Interviewer: How can a small helical protein grip a surface where nonpolar patches lie among charged side chains and exposed backbone? That is the problem a 64-residue minibinder faces on an archaeal NIF system FeS cluster assembly NifU C-terminal domain-containing protein.

The target is: MDDDILEQYRREAAAAMEVEAQRRIAESSDLELDERLRNTSLYEIEDLVPALLARLGQVRAALDGHGGGIAVTSSEQKEDGLHLVLDLTGACLSCGAAPGTLQGVKDDLENDDEIAKISFCASLLDTFDDLGREFILAHGQVDFV

The starting binder is: SRLKRLAAALWQELVKLHISYAAKVQDLGEEEAAEERRRFLREFRAIYREFLRVLREIEREARQ

The two are predicted to dock like this:
Amino acid sequence: MDDDILEQYRREAAAAMEVEAQRRIAESSDLELDERLRNTSLYEIEDLVPALLARLGQVRAALDGHGGGIAVTSSEQKEDGLHLVLDLTGACLSCGAAPGTLQGVKDDLENDDEIAKISFCASLLDTFDDLGREFILAHGQVDFV
Amino acid sequence: SRLKRLAAALWQELVKLHISYAAKVQDLGEEEAAEERRRFLREFRAIYREFLRVLREIEREARQ
Repeated sequence: MDDDILEQYRREAAAAMEVEAQRRIAESSDLELDERLRNTSLYEIEDLVPALLARLGQVRAALDGHGGGIAVTSSEQKEDGLHLVLDLTGACLSCGAAPGTLQGVKDDLENDDEIAKISFCASLLDTFDDLGREFILAHGQVDFV
Repeated sequence: SRLKRLAAALWQELVKLHISYAAKVQDLGEEEAAEERRRFLREFRAIYREFLRVLREIEREARQ
């Protein structure tokens, strides 16, 4: 079986998840503000966090209720685009949810043409349990710095 | 191959399971969150075991 069919399945599953996530976001966010932020170049924005949140899909729902969200700990413009190092904020970092959430954040944000690479603070690894840490380090496509 | 499609589906299920769990526990009290965590860990372990099994089979076929 070739890789084209595998990629098609991934796209179909991702599309279905995206539809449900958009419905949830529309019920809980300012759609007009998010649209303006999505259409503004990240190079023209001083506070990146609202603009990054506006670019997230289903994973945004996992961030809203923890009393925080994401923080940008470094931002560097390189020849291929922005390289961002993110941290997670909020009260529930210890609940074991973060490994899959990090993958979702990276996947969503790297769809933006201006974002070349998303990395996460290595200190986040200390907040995962052993299984979550193994999952994201052994199989995830997420870099820690 | 069918094994590669299965691996991709299992990976997506693992990511989705984490996100769903994170969203659910935000609105739960301490006792309910603990119960949801136990359900999440049980399901995660089951899917992760199958994912690893499929990856090993893909590697075995690639060495032929």

Designer: It must match the shape while giving buried polar groups new partners. All structures and binding effects here are computed predictions, not experimental findings.

Interviewer: Take K16Q+A23I. Binder Lys16 has no steady partner, and Ala23 only grazes target Ala61 and Ala62. Does the association become less stable?

Designer: No, it is predicted to become far more stable, making this the working design on which variants build. Gln16 hydrogen-bonds to target Gln58, and Ile23 rests against target Met17, Arg24, Ala61 and Ala62. Binder Glu13 and Asp27 gain salt bridges to target Arg10 and Arg24, respectively. Fuller packing and polar pairing probably help, though neither substitution is isolated.

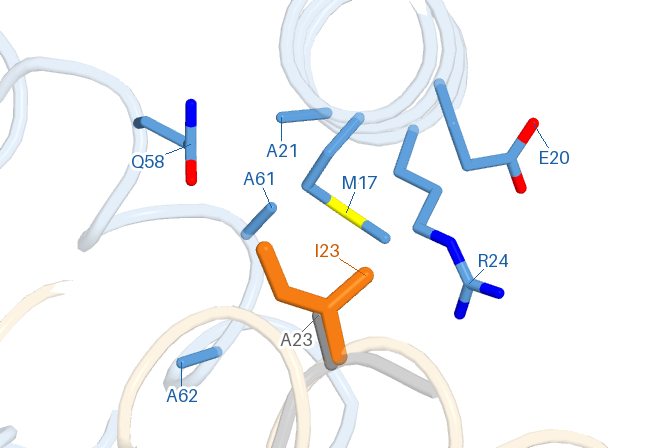
A23I, old side chain gray and new orange, with target residues including Met17, Arg24, Ala61 and Ala62 in blue. Only one of the repeated predictions is pictured each time, with dashes for its possible hydrogen bonds; a bond that most other predictions lack is treated as absent in the text.

Interviewer: Binder Phe51 lies against target His139. Is F51Q worth keeping?

Designer: No, predicted binding declines. Gln51 finds no lasting contact, suggesting that a flexible amide replaces the ring poorly.

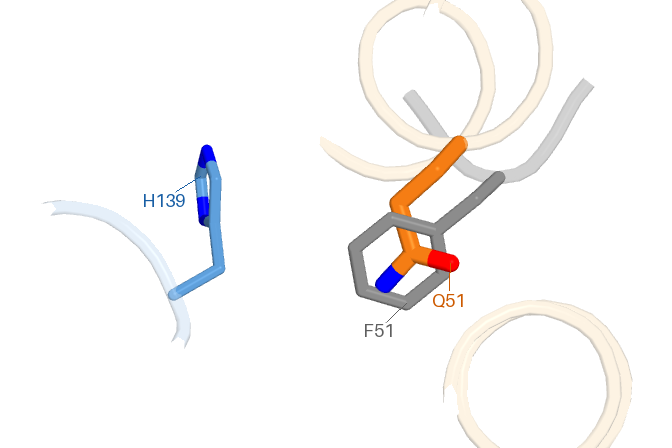
F51Q beside target His139.

Interviewer: Binder Val15 touches target Gln103, and Asp27 pairs with target Arg24. Does V15H+D27M improve on the working design?

Designer: No, predicted binding declines sharply, with no reliable bound arrangement. Histidine may crowd the interface, and methionine lacks aspartate's charge; either could be responsible.

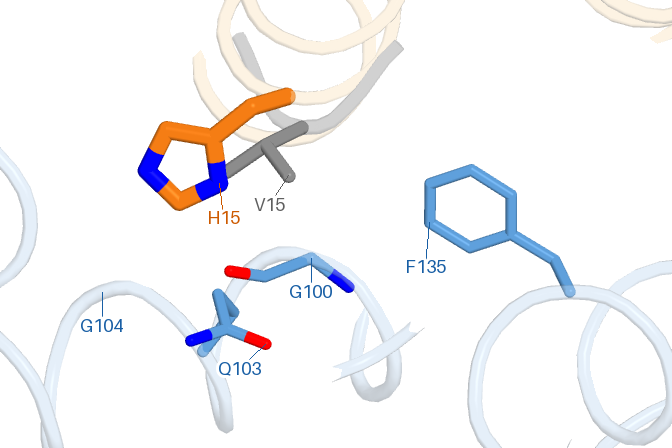
V15H with target Gly100, Gln103, Gly104 and Phe135.

Interviewer: Binder Leu14 meets target Phe135, and Leu52 meets target His139. Does L14I+L52F tend to improve or spoil binding?

Designer: It spoils predicted binding badly. Ile14 still reaches target Phe135, but binder His18 no longer does. Phe52 has no steady partner, and binder Glu13 loses its salt bridge. Isoleucine's branching near the backbone or phenylalanine's bulk may disturb the fit.

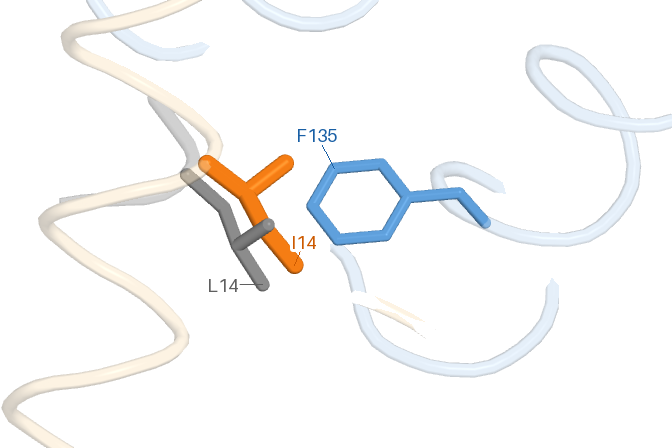
L14I beside target Phe135.

Interviewer: Binder Ile19 nestles against target Gln58 and Val59. What does I19H do to the strength of the complex?

Designer: It greatly weakens the modelled complex, leaving the binder's placement uncertain. A flat, polar ring probably fits poorly where an aliphatic side chain sits.

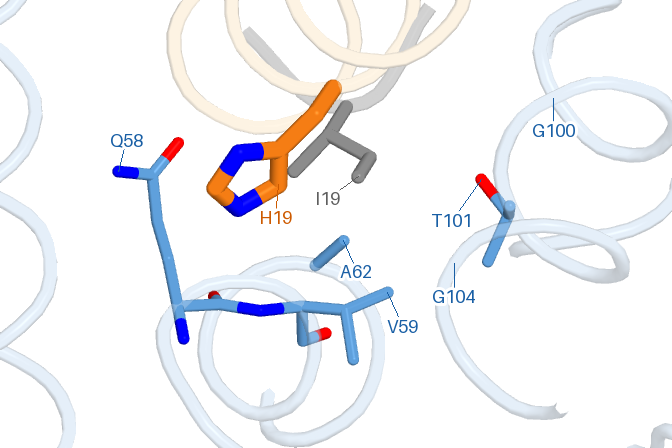
I19H overlaid on the earlier pose, near target Gln58, Val59 and Thr101.

Interviewer: Binder Trp11 contacts target Gln103, Phe135, His139 and Gly140; binder His18 contacts target Ala97, Pro99, Gly100 and Phe135. W11Q+H18Y: good idea or bad?

Designer: Bad; predicted binding drops steeply, and no dependable pose emerges. Losing tryptophan's ring or accommodating tyrosine's hydroxyl could be costly.

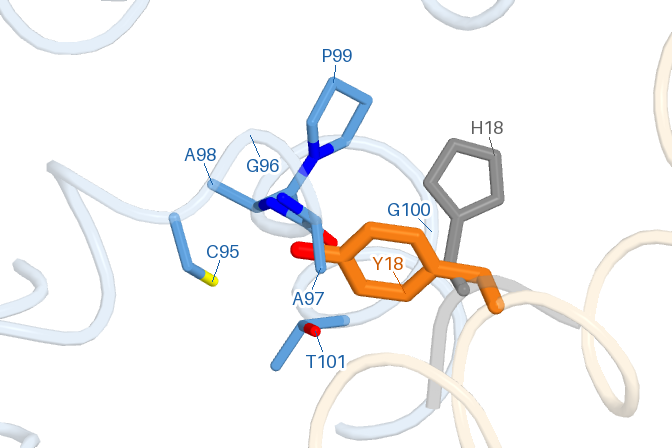
H18Y overlaid on the earlier pose, near target Ala97, Pro99 and Gly100.

Interviewer: L14M+L52S replaces the leucines touching target Phe135 and His139. Is the association less stable?

Designer: No, computed stability is about the same, and the leucines stay. Met14 keeps the target Phe135 contact, while Ser52 lets go of the target and binder Glu13 loses its salt bridge. Those losses also occur with L14I+L52F, so they seem insufficient to explain that decline.

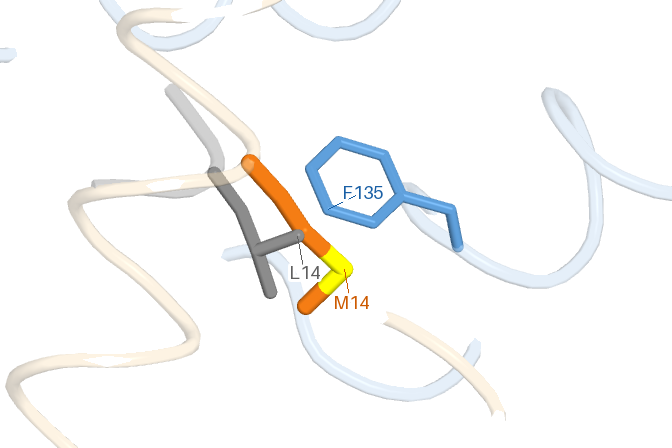
L14M beside target Phe135.

Interviewer: Would H18F alone be worth adopting, where histidine meets target Ala97, Pro99, Gly100 and Phe135?

Designer: Not especially; predicted binding barely changes, so His18 stays. Phe18 touches the same residues, although binder Tyr48 loses contact with target Phe135. Either ring apparently covers this patch.

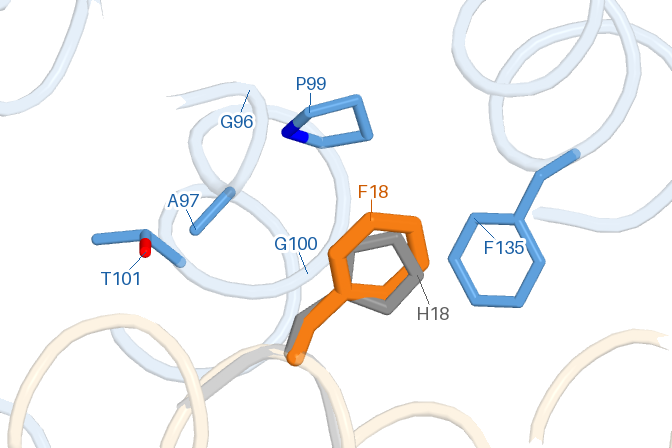
H18F with target Ala97, Pro99, Gly100 and Phe135.

Interviewer: H18F+D27S changes that histidine and the aspartate paired with target Arg24. Is binding better than in the working design?

Designer: No, it is predicted to decline. Phe18 keeps its neighbours, but Ser27 loses the salt bridge, and binder Lys24, Tyr48 and Leu52 shed some packing. Since H18F alone is neutral, the missing charge is the likelier cause.

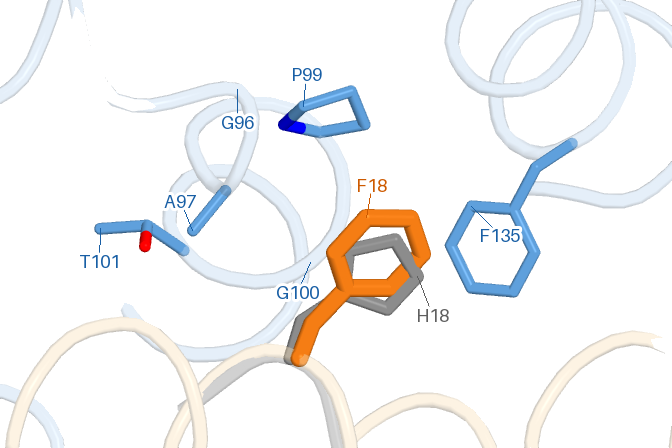
H18F, from H18F+D27S, near target Ala97, Pro99 and Phe135.

Interviewer: Binder Ser20 touches target Met17. Does S20N improve or spoil binding?

Designer: Seemingly neither, by prediction, and Ser20 stays. Asn20 keeps that contact, so either small polar residue appears adequate.

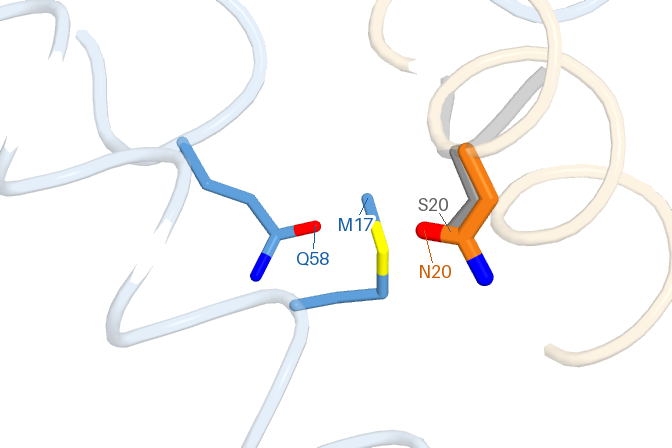
S20N with target Met17 and Gln58.

Interviewer: Binder Gln26 hydrogen-bonds to the backbone of target Ala61 and Ala62, while His18 covers the patch around target Pro99. What does H18F+Q26N do to the complex?

Designer: It weakens it in the prediction. Phe18 retains its contacts. Asn26 bonds to target Ala61 and His66 but no longer Ala62, and binder Tyr48 again leaves target Phe135. The shorter amide may cost something in this combination.

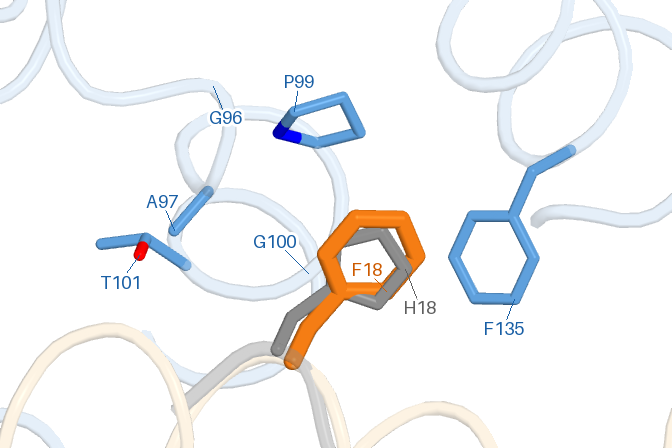
H18F, from H18F+Q26N, near target Pro99, Gly100 and Phe135.

Interviewer: D27L replaces only the partner of target Arg24. Good idea or bad?

Designer: Bad; expected affinity drops. Leu27 merely brushes target Glu20 and Arg24, and binder Ile23 and Lys24 lose some packing. As with serine, losing the negative charge is the likely reason.

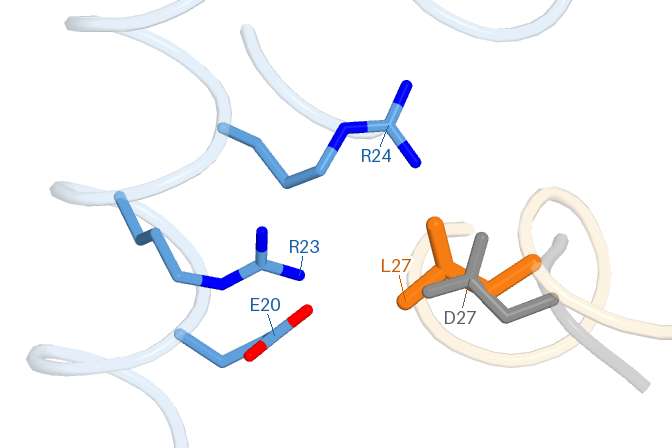
D27L with target Glu20, Arg23 and Arg24.

Interviewer: D27E+Y48K changes that aspartate and binder Tyr48, which lies on target Leu131 and Phe135 and hydrogen-bonds to target Glu134 and His139. Does the association become less stable?

Designer: Yes, far less in the prediction, with no trustworthy pose. Glutamate preserves the charge, so I suspect the loss of tyrosine's ring and hydroxyl, though glutamate's extra length could also matter.

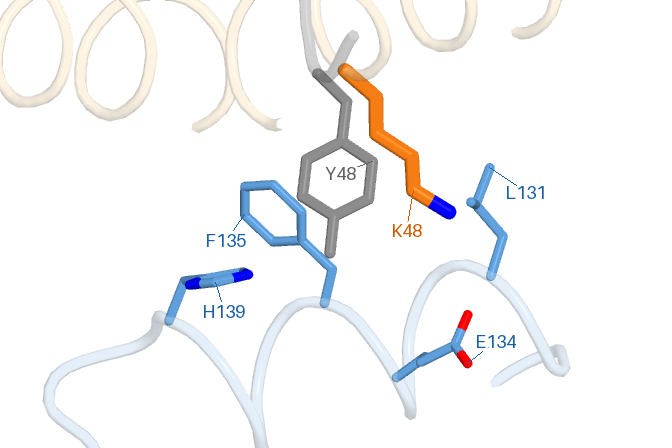
Y48K with target Leu131, Glu134, Phe135 and His139.

Interviewer: Binder Ile19 touches target Gln58 and Val59, and Ala22 touches target Ala62. Is I19R+A22L worth keeping?

Designer: No, computed binding falls heavily, and the binder's position is unresolved. Burying arginine's charge or squeezing leucine into alanine's space could explain it.

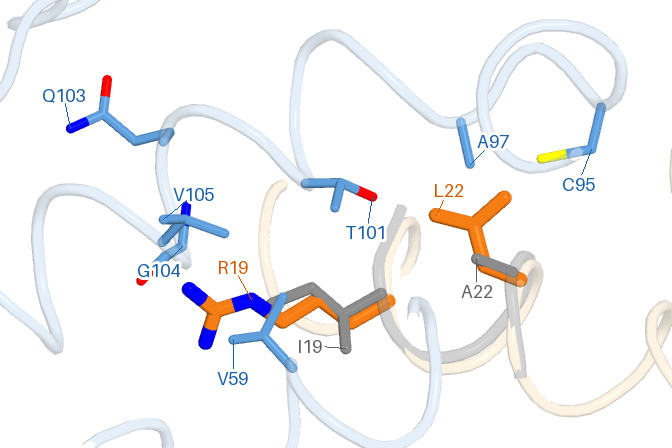
I19R+A22L overlaid on the earlier pose, near target Val59, Cys95 and Thr101.

Interviewer: I19W+Q26Y replaces the same isoleucine and the glutamine bonded to target Ala61 and Ala62. Does it improve on the working design?

Designer: No, predicted binding is much poorer, without a convincing pose. Both rings may be too bulky, but there are no reliable contacts to judge by.

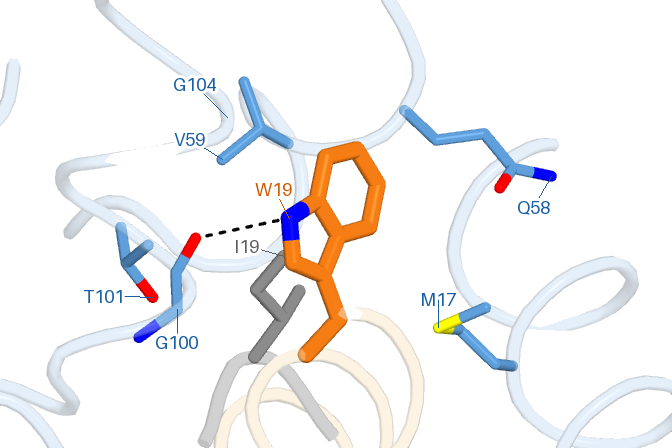
I19W with target Met17, Gln58, Val59 and Thr101.

Interviewer: Binder Trp11 sits among target Gln103, Phe135, His139 and Gly140. Does W11F tend to improve or spoil binding?

Designer: It improves predicted binding and joins the working design. Phe11 has the same partners, so contacts don't explain the gain. The smaller ring may fit more comfortably.

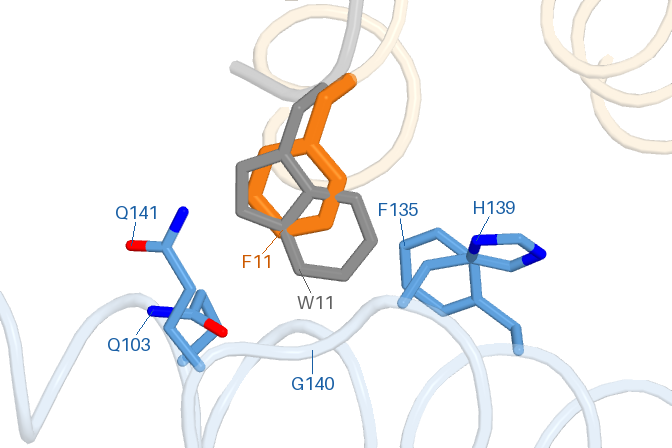
W11F with target Gln103, Phe135, His139 and Gly140.

Interviewer: F51G replaces the ring resting on target His139. What happens to the strength of the complex?

Designer: The modelled complex weakens greatly. Gly51 makes no steady contact, and binder Gln26 loses backbone partners at target Ala61 and Gly65, although binder Arg45 reaches target Leu131. Besides removing packing, glycine may loosen the helix.

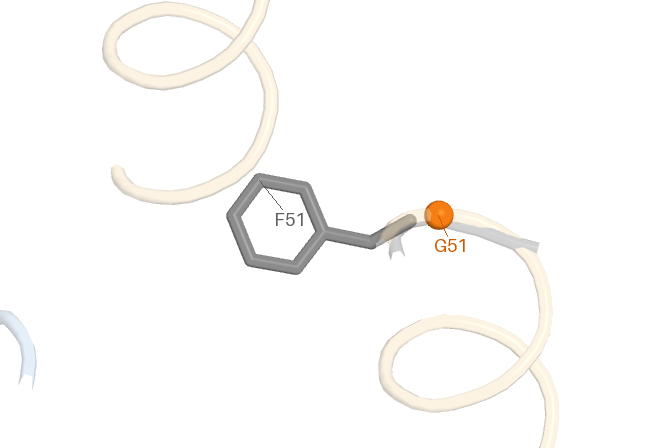
F51G, old binder overlaid on the new pose, with no target residue near enough to draw.

Interviewer: Binder Glu13 forms a salt bridge with target Arg10, and Gln26 bonds to the backbone of target Ala61, Ala62 and Gly65. E13Y+Q26N: good idea or bad?

Designer: Good; predicted affinity rises, and both enter the working design. Tyr13 spreads across target Leu6, Tyr9 and Arg10. Nearby, binder Arg5 pairs with target Asp3, and binder Ala9 meets target Leu6. Asn26 bonds to target Ala61 and His66. Since H18F+Q26N fares worse, tyrosine's broader packing is a plausible cause, but no variant isolates it.

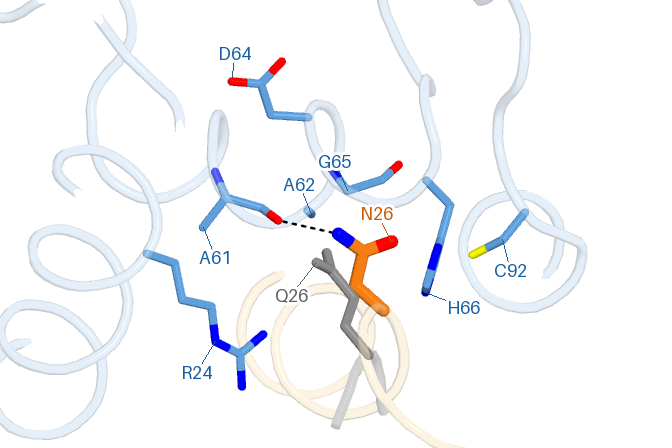
Q26N with target Ala61, Ala62, Gly65 and His66.

Interviewer: Binder Val15 now touches target Gln103 and Phe135, and Phe51 still meets target His139. Does V15L+F51N make the association less stable?

Designer: Yes, predicted stability falls sharply. The binder shifts, Leu15 meets target Gly100 instead, and Asn51 has no lasting partner. Leucine's extra bulk may displace the helix, compounding the loss of the ring.

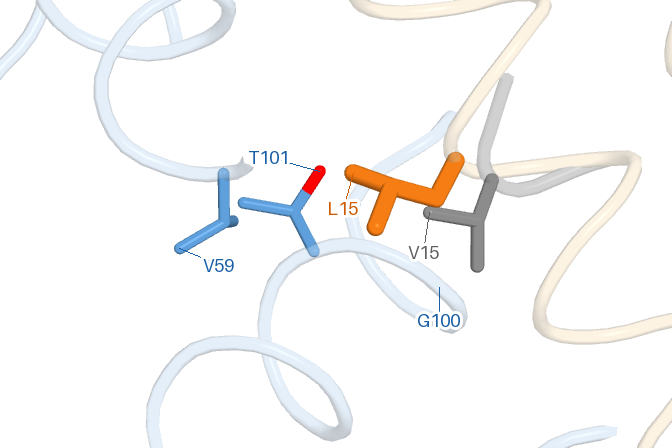
V15L, old binder overlaid on the new pose, with target Val59, Gly100 and Thr101.

Interviewer: Which design comes out best overall?

Designer: The one carrying W11F+E13Y+K16Q+A23I+Q26N, predicted to bind far better than the start, with a confidently modelled interface.

Its sequence is: SRLKRLAAALFQYLVQLHISYAIKVNDLGEEEAAEERRRFLREFRAIYREFLRVLREIEREARQ

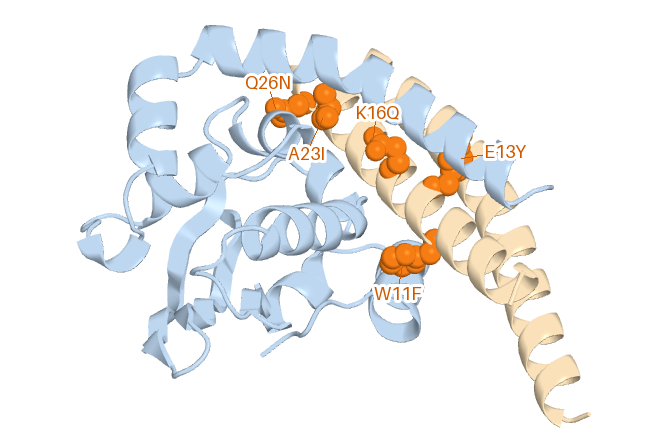
The final complex, target pale blue and binder pale orange, with side chains that differ from the start as orange spheres.

Interviewer: So what does this target want from a binder?

Designer: Around target Phe135 and His139, the predictions favor aromatic rings: binder Phe11, Phe51 and probably Tyr48, which also hydrogen-bonds. Along the binder's first helix, they favor modest aliphatic side chains at Val15, Ile19 and Ile23, and Asp27's negative charge opposite target Arg24. Binder Tyr13 covers the target's first helix, while Gln16 and Asn26 supply hydrogen-bonding amides, though these, like Ile23, are supported only in paired substitutions. The binder appears to tolerate Met14, Phe18, Asn20 and Ser52.

The predictions argue against removing the binder's ring at 51 or charge at 27, and against bulky or polar replacements at 19. Paired substitutions also suggest avoiding larger side chains at 15 and 22, and nonaromatic ones at 11 and 48.